The binder covered a long, mostly helical surface of the archaeal tRNA(fMet)-specific endonuclease VapC, where hydrophobic patches lay among charged side chains, and reached onto neighboring strands and loops.

Target sequence: MRSYIVDTYAWVSYFEGKKEFKEAIEENELYTPSIVLAEFSRILVRKRIPQDKRSKTLGFVRKRSLILSLDETNAVKAGEIAEKEGLHLIDGIIYSYVDEDVWLLTGDKHFMNKPFVNLIEGSNAT

Starting sequence of the three-helix minibinder: YSEEDDRFDRLFEAHGGDMSPEDADNFIKNLDKIEEKYKPELDEYSARLRAREGPRLRARGLLQ

In silico complex, binder last:
Amino acid sequence: MRSYIVDTYAWVSYFEGKKEFKEAIEENELYTPSIVLAEFSRILVRKRIPQDKRSKTLGFVRKRSLILSLDETNAVKAGEIAEKEGLHLIDGIIYSYVDEDVWLLTGDKHFMNKPFVNLIEGSNAT
Amino acid sequence: YSEEDDRFDRLFEAHGGDMSPEDADNFIKNLDKIEEKYKPELDEYSARLRAREGPRLRARGLLQ
Repeated sequence: MRSYIVDTYAWVSYFEGKKEFKEAIEENELYTPSIVLAEFSRILVRKRIPQDKRSKTLGFVRKRSLILSLDETNAVKAGEIAEKEGLHLIDGIIYSYVDEDVWLLTGDKHFMNKPFVNLIEGSNAT
Repeated sequence: YSEEDDRFDRLFEAHGGDMSPEDADNFIKNLDKIEEKYKPELDEYSARLRAREGPRLRARGLLQ
């Protein structure tokens, strides 16, 4: 059993039925940064998922994981991390939660070679 | 384009972009399966984790 920070890529992949993400999410303890809820909500609207299904999807995320907040001090640190790591701001915010004990679960190759990341690569090379 | 728009577009495209009716049906079927499978266990997962980790995370500003 491990503890994972789950990003938007990983949550969307889970609901798409991707096996590797299903195994990682179902077998482990999960934390979800609150910014991931915002991003996932935006994805669901863009994909035209009906409101009742969007609510159920985000409700599952809220019940299956602990939602992590971003206070003033940690927001400042997250901005510094994003810049130092060469990450887009939202990726930097998400990455700011990881450490040796709580790894990032993602399929986003922008995290390749960064410490404390469990990168699940898709078969798709797009 | 801004960096955030580029990032969001890549995320959206990595997950199939605009959904066909078939893709939307598949998403909803998977959601229904997940909710049915996990319904009896969900409160156990979050309640246990919150009880164990909550005080530490609150002290660090990471949990309300």

All structures and binding effects were computed, and none was tested by experiment. Each step made swaps in the template, meaning the best design so far.

Step 1 concerned asparagine in place of both Phe27 and Asp32, and valine in place of Leu57. The set was predicted to hurt binding badly. In the template, Phe27 lay against target Phe15 and Leu44, Asp32 grazed target Lys53, and Leu57 met target Tyr31. The variant could not be placed reliably, so lost hydrophobic packing was only a plausible cause.

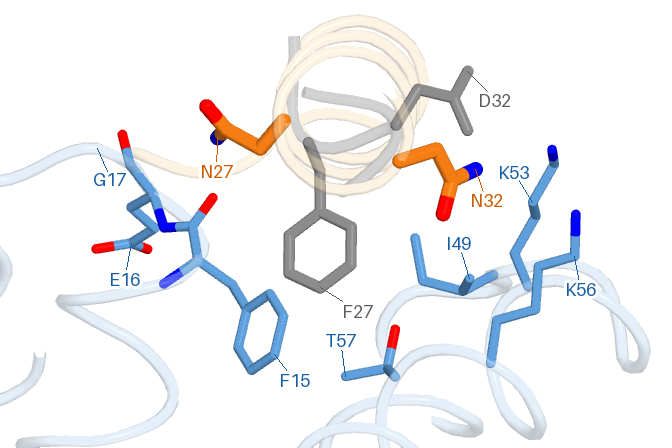
Asparagine in place of Phe27 and Asp32, overlaid on the template's pose near target Phe15 and Lys53, with old side chains gray, new ones orange and target residues blue. In every panel, a dashed line is a polar contact in that particular model; the description keeps to bonds found in a majority of the models.

The step 2 variant, with asparagine in place of Asp9 and Leu11 and phenylalanine in place of Leu42, looked neither better nor worse in the model. Asn9 gave up a salt bridge to target Arg46, Asn11 lost most of leucine's packing, and Phe42 kept only target Phe60. New contacts, including a salt bridge from binder Arg7 to target Asp108, may have compensated.

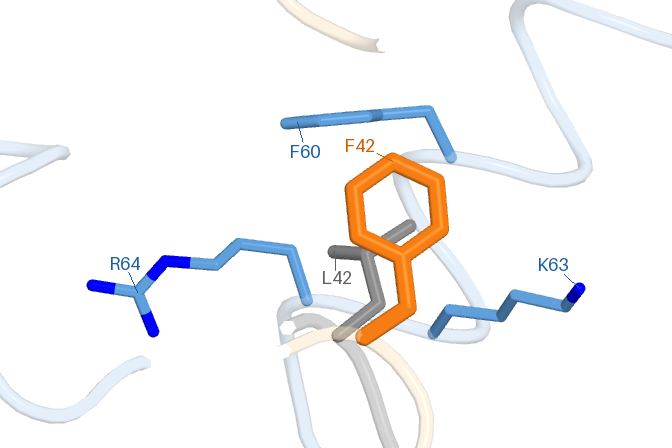
Phenylalanine in place of Leu42, beside target Phe60, Lys63 and Arg64.

After step 3 put alanine in place of Leu49 and proline in place of Leu62, the binder was expected to hold on more loosely. Leu49 had rested on target Tyr31 and Leu66, and Leu62 had paired backbones with target Ser69. No dependable pose emerged, but alanine's small size or proline's missing amide hydrogen could have been responsible.

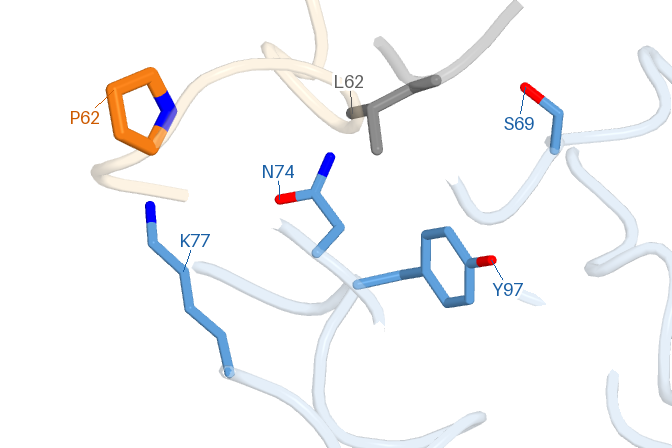
Proline in place of Leu62, overlaid on the template's pose near target Ser69 and Tyr97.

With leucine in place of Glu3 and serine in place of Glu53 in step 4, the modeled complex stayed about as stable. Position 3 kept its hydrogen bond to target His88, presumably because it used the binder's backbone. Ser53 gained a hydrogen bond to target Tyr31 without evident benefit.

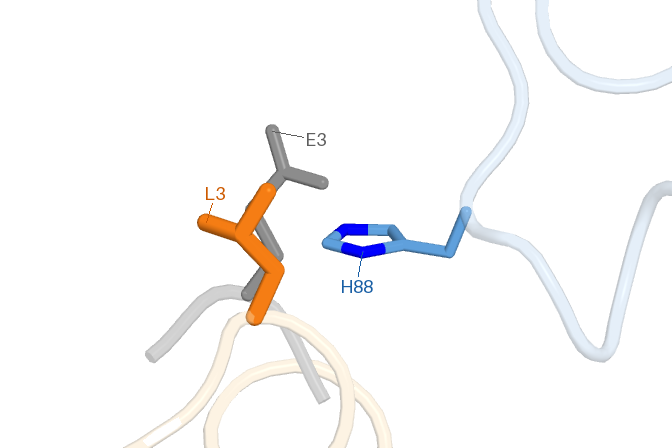
Leucine in place of Glu3, beside target His88.

Step 5 put asparagine in place of both His15 and Gln64. Predicted change in binding: essentially none. Asn15 lost histidine's contacts with target Tyr9 and Glu16 but hydrogen-bonded to target Ser13, perhaps an even trade. Position 64 only brushed target Ser69 either way.

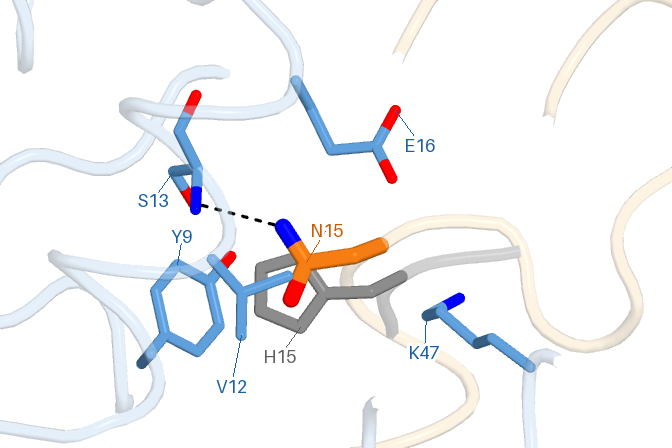
Asparagine in place of His15, near target Tyr9, Ser13 and Glu16.

Step 6 turned to tryptophan in place of Met19. It was predicted to help binding greatly. From the loop after the binder's first helix, methionine had touched target Lys47 and Ile49. Tryptophan kept both and reached target Glu16, while the backbone of binder Phe12 gained a hydrogen bond to target Lys47. The broad, rigid ring probably covered this patch more fully. This variant became the template.

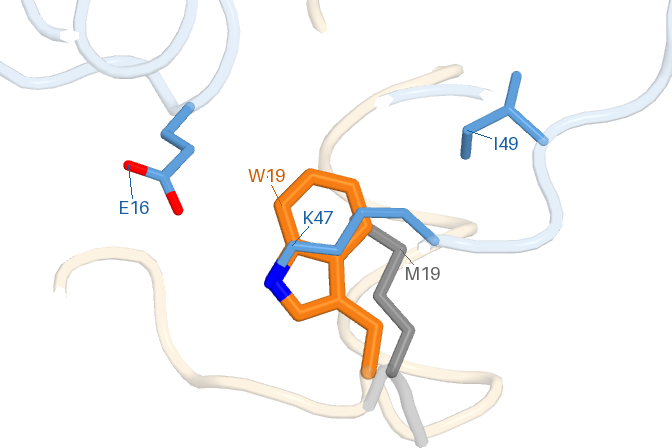
Tryptophan in place of Met19, among target Glu16, Lys47 and Ile49.

The step 7 variant, with glutamine in place of Asp43, looked level with the template in predicted binding. A salt bridge to target Lys63 disappeared, suggesting that this charge pair contributed little.

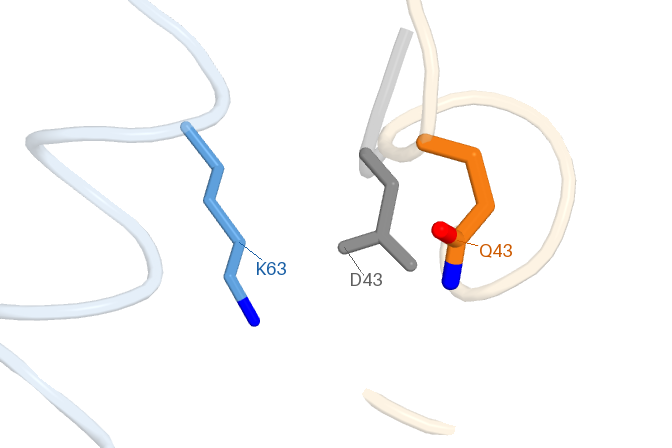
Glutamine in place of Asp43, near target Lys63.

After step 8 put isoleucine in place of Asp5, tyrosine in place of Leu49 and valine in place of Leu63, the computed grip loosened. Tyr49 made more contacts, including a hydrogen bond to the backbone of target Leu30. However, position 5 lost its salt bridge to target Arg42, and position 63 its backbone hydrogen bond to target Ser69. Those losses may have outweighed the gain.

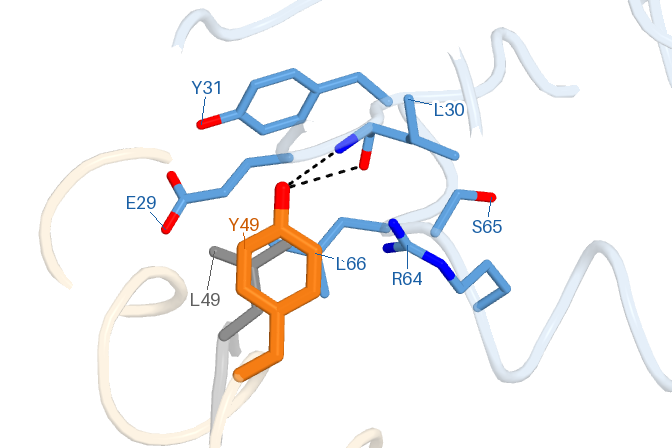
Tyrosine in place of Leu49, near target Glu29, Leu30 and Leu66.

With valine in place of Glu53 in step 9, the complex's predicted strength held steady. Glutamate had skimmed target Tyr31, and valine only skimmed target Tyr31 and Leu66, apparently too lightly to matter.

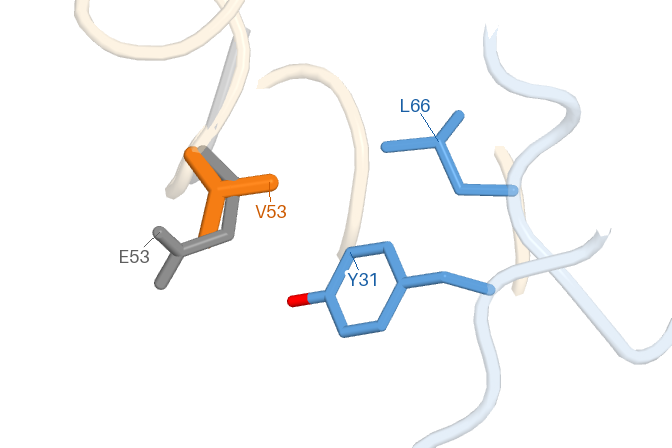
Valine in place of Glu53, near target Tyr31 and Leu66.

Step 10 combined asparagine in place of His15, methionine in place of Glu53 and tyrosine in place of Gly61. Predicted direction of binding: sharply downward. Met53 settled on target Tyr31 and Leu66, but Asn15 lost target Glu16, and binder Phe12 lost its hydrogen bond to target Lys47. Since Asn15 had been tolerated on the earlier template, one suspect was Tyr61, which made little contact and may have strained a loop suited to glycine.

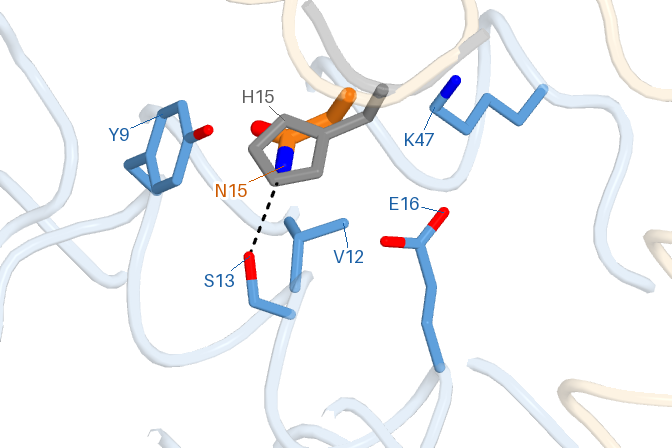
Asparagine in place of His15, near target Val12, Glu16 and Lys47.

Step 11 took up methionine in place of Trp19 and phenylalanine in place of Tyr38. The pair was expected to hurt binding. Met19 no longer reached target Glu16, and Phe38 kept its packing but lacked the hydroxyl that had bonded to target Glu26. Given step 6, losing tryptophan probably sufficed to explain the decline.

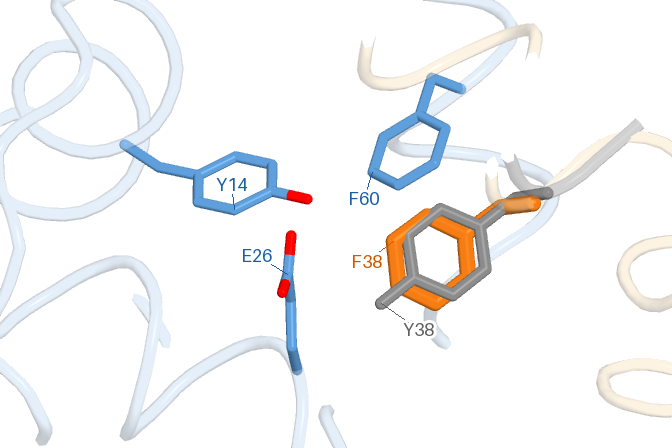
Phenylalanine in place of Tyr38, beside target Glu26 and Phe60.

The step 12 variant, with methionine in place of Trp19, leucine in place of Glu35 and lysine in place of Arg60, looked like a worse binder in the model. Leu35 added contact with target Phe60, and Lys60 preserved a backbone hydrogen bond to target Asn74. Met19 retained only target Lys47, again pointing to the missing ring.

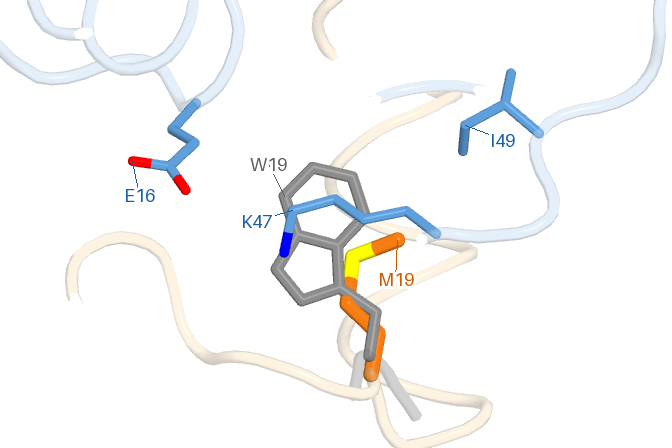
Methionine in place of Trp19, near target Glu16, Lys47 and Ile49.

After step 13 put valine in place of Ala24 and glutamine in place of Asp43, the binder was predicted to hold on more tightly. Valine pressed against target Ile49, which alanine had hardly reached, and binder Ile28 gained target Pro50. Gln43 again gave up the salt bridge and had been neutral alone, so valine's extra hydrophobic bulk likely supplied the gain. Both swaps entered the template.

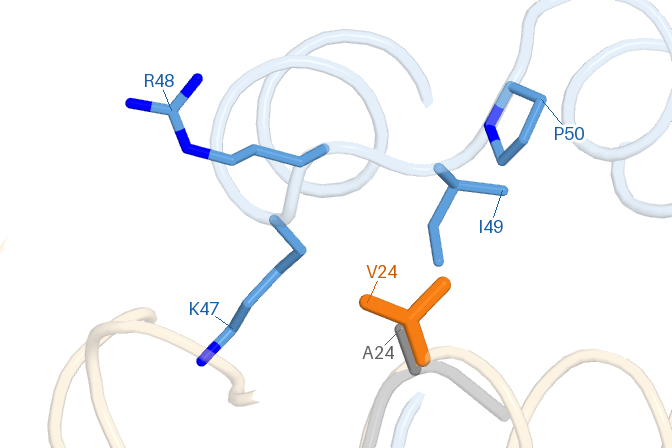
Valine in place of Ala24, beside target Ile49 and Pro50.

Owing to tyrosine in place of Phe12, leucine in place of His15 and phenylalanine in place of Tyr45, the modeled complex strengthened in step 14. Tyr12 traded packing against target Ile43 for a hydrogen bond to the backbone of target Arg46. Leu15 stayed on target Tyr9 and Val12, plausibly a good nonpolar match, and left target Ser13 and Glu16. Phe45 still lay along target Arg64, without tyrosine's hydrogen bond. The step did not separate their effects, and all three were carried forward.

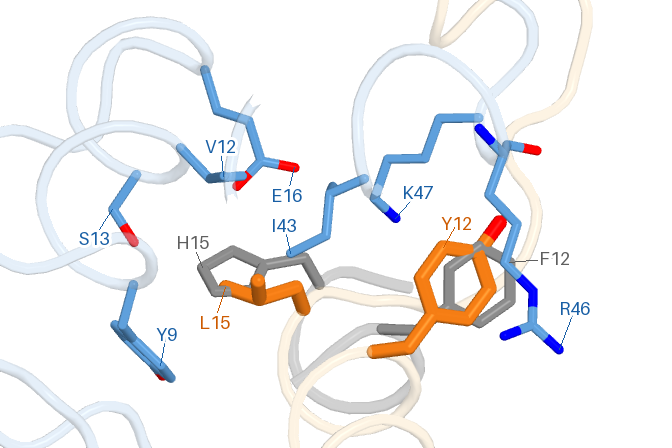
Leucine in place of His15 and tyrosine in place of Phe12, near target Tyr9, Val12 and Arg46.

Step 15 paired proline in place of Glu3 with phenylalanine in place of Tyr12. Expected shift in binding: little or none. Pro3 had less contact with target His88. Phe12 lost the hydrogen bond to target Arg46 but recovered target Ile43, possibly balancing the loss.

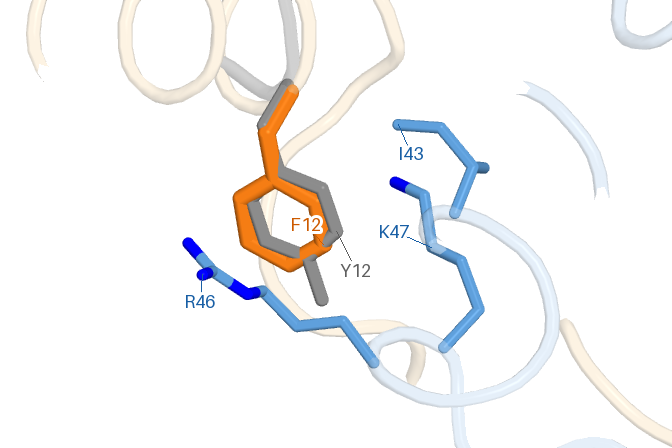
Phenylalanine in place of Tyr12, beside target Ile43, Arg46 and Lys47.

Step 16 concerned glutamine in place of Ser46 and valine in place of Leu57. Together they hurt predicted binding severely. Serine's hydrogen bonds to the backbone of target Lys63 gave way to bonding with the backbone of target Arg62. Val57 lost leucine's light contacts, and the binder's tail lost hydrogen bonds to target Ser69 and Asn74. Either swap might have unseated the third helix and tail.

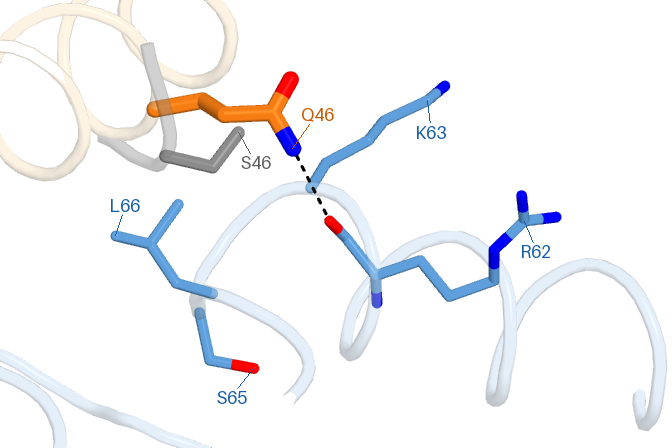
Glutamine in place of Ser46, near target Arg62 and Lys63.

The step 17 variant, with histidine in place of Leu15 and glutamate in place of Arg52, looked like a far worse binder in the prediction. Arginine's salt bridge to target Glu29 became a close pairing of negative charges, a likely penalty. His15 regained target Ser13 and Glu16, though removing leucine may also have cost something.

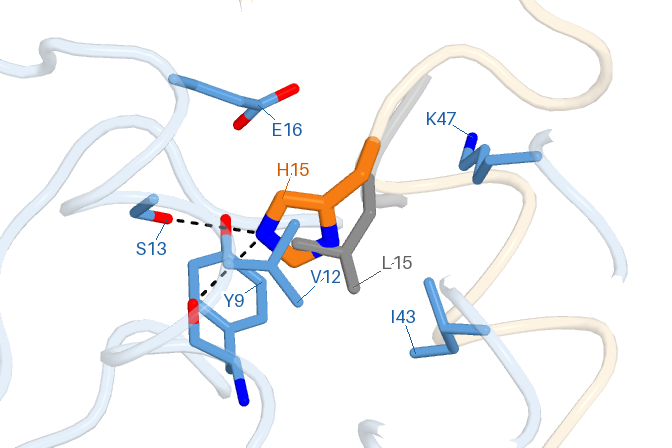
Histidine in place of Leu15, near target Tyr9, Ser13 and Glu16.

With phenylalanine in place of Tyr12 alone in step 18, the computed complex remained about as strong. Packing against target Ile43 again replaced the hydrogen bond to target Arg46. The hydroxyl seemed dispensable, which suggested that the gain in step 14 came from Leu15, Phe45 or both.

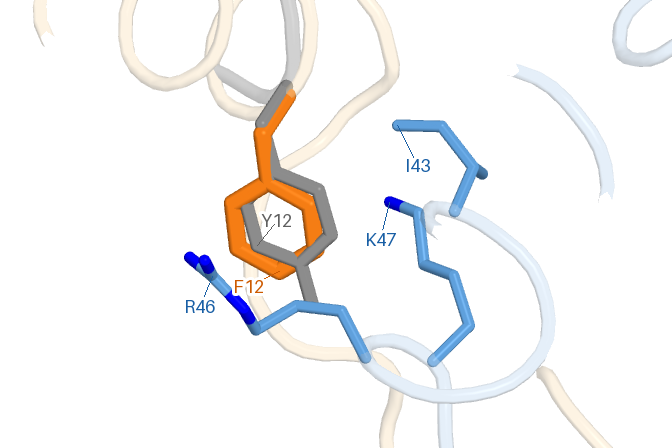
Phenylalanine in place of Tyr12, among target Ile43, Arg46 and Lys47.

The best design was the template from step 14, predicted to bind far better than the start. It carried Tyr12, Leu15, Trp19, Val24, Gln43 and Phe45.

Final sequence: YSEEDDRFDRLYEALGGDWSPEDVDNFIKNLDKIEEKYKPELQEFSARLRAREGPRLRARGLLQ

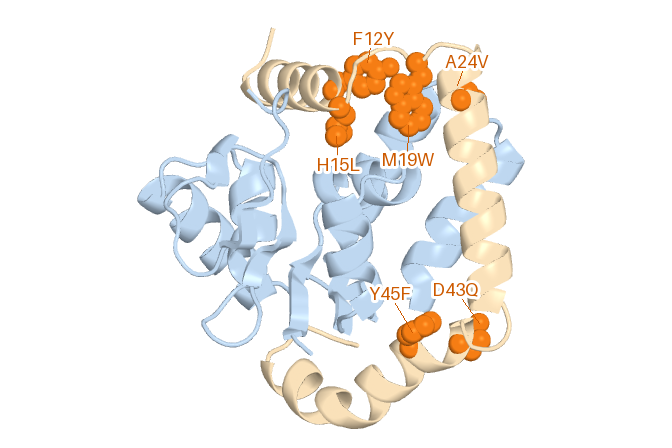
The final complex, with the target pale blue, the binder pale orange and side chains that differ from the start as orange spheres.

The predictions favored hydrophobic cover around target Lys47 and Ile49, most clearly from tryptophan at binder position 19 and probably from valine at 24. They accepted either phenylalanine or tyrosine at 12, and favored a combination containing Leu15 and Phe45. Binder Phe27, Leu31 and Ile34 surrounded target Phe15, while binder Tyr38 and Leu42 covered target Phe60. The favored polar contacts were binder Arg7 against target Glu39 and Asp91, binder Arg52 against target Glu29, a small serine at 46 beside target Lys63, and a tail backbone able to pair with target Ser69.

Binder positions 3, 43 and 53 tolerated change. The clearest thing to avoid was losing Trp19. On the evidence of combined swaps only, the predictions also disfavored a small polar residue at 27, a negative charge at 52, glutamine at 46, alanine at 49, valine at 57, and tyrosine at 61 or proline at 62 in the tail.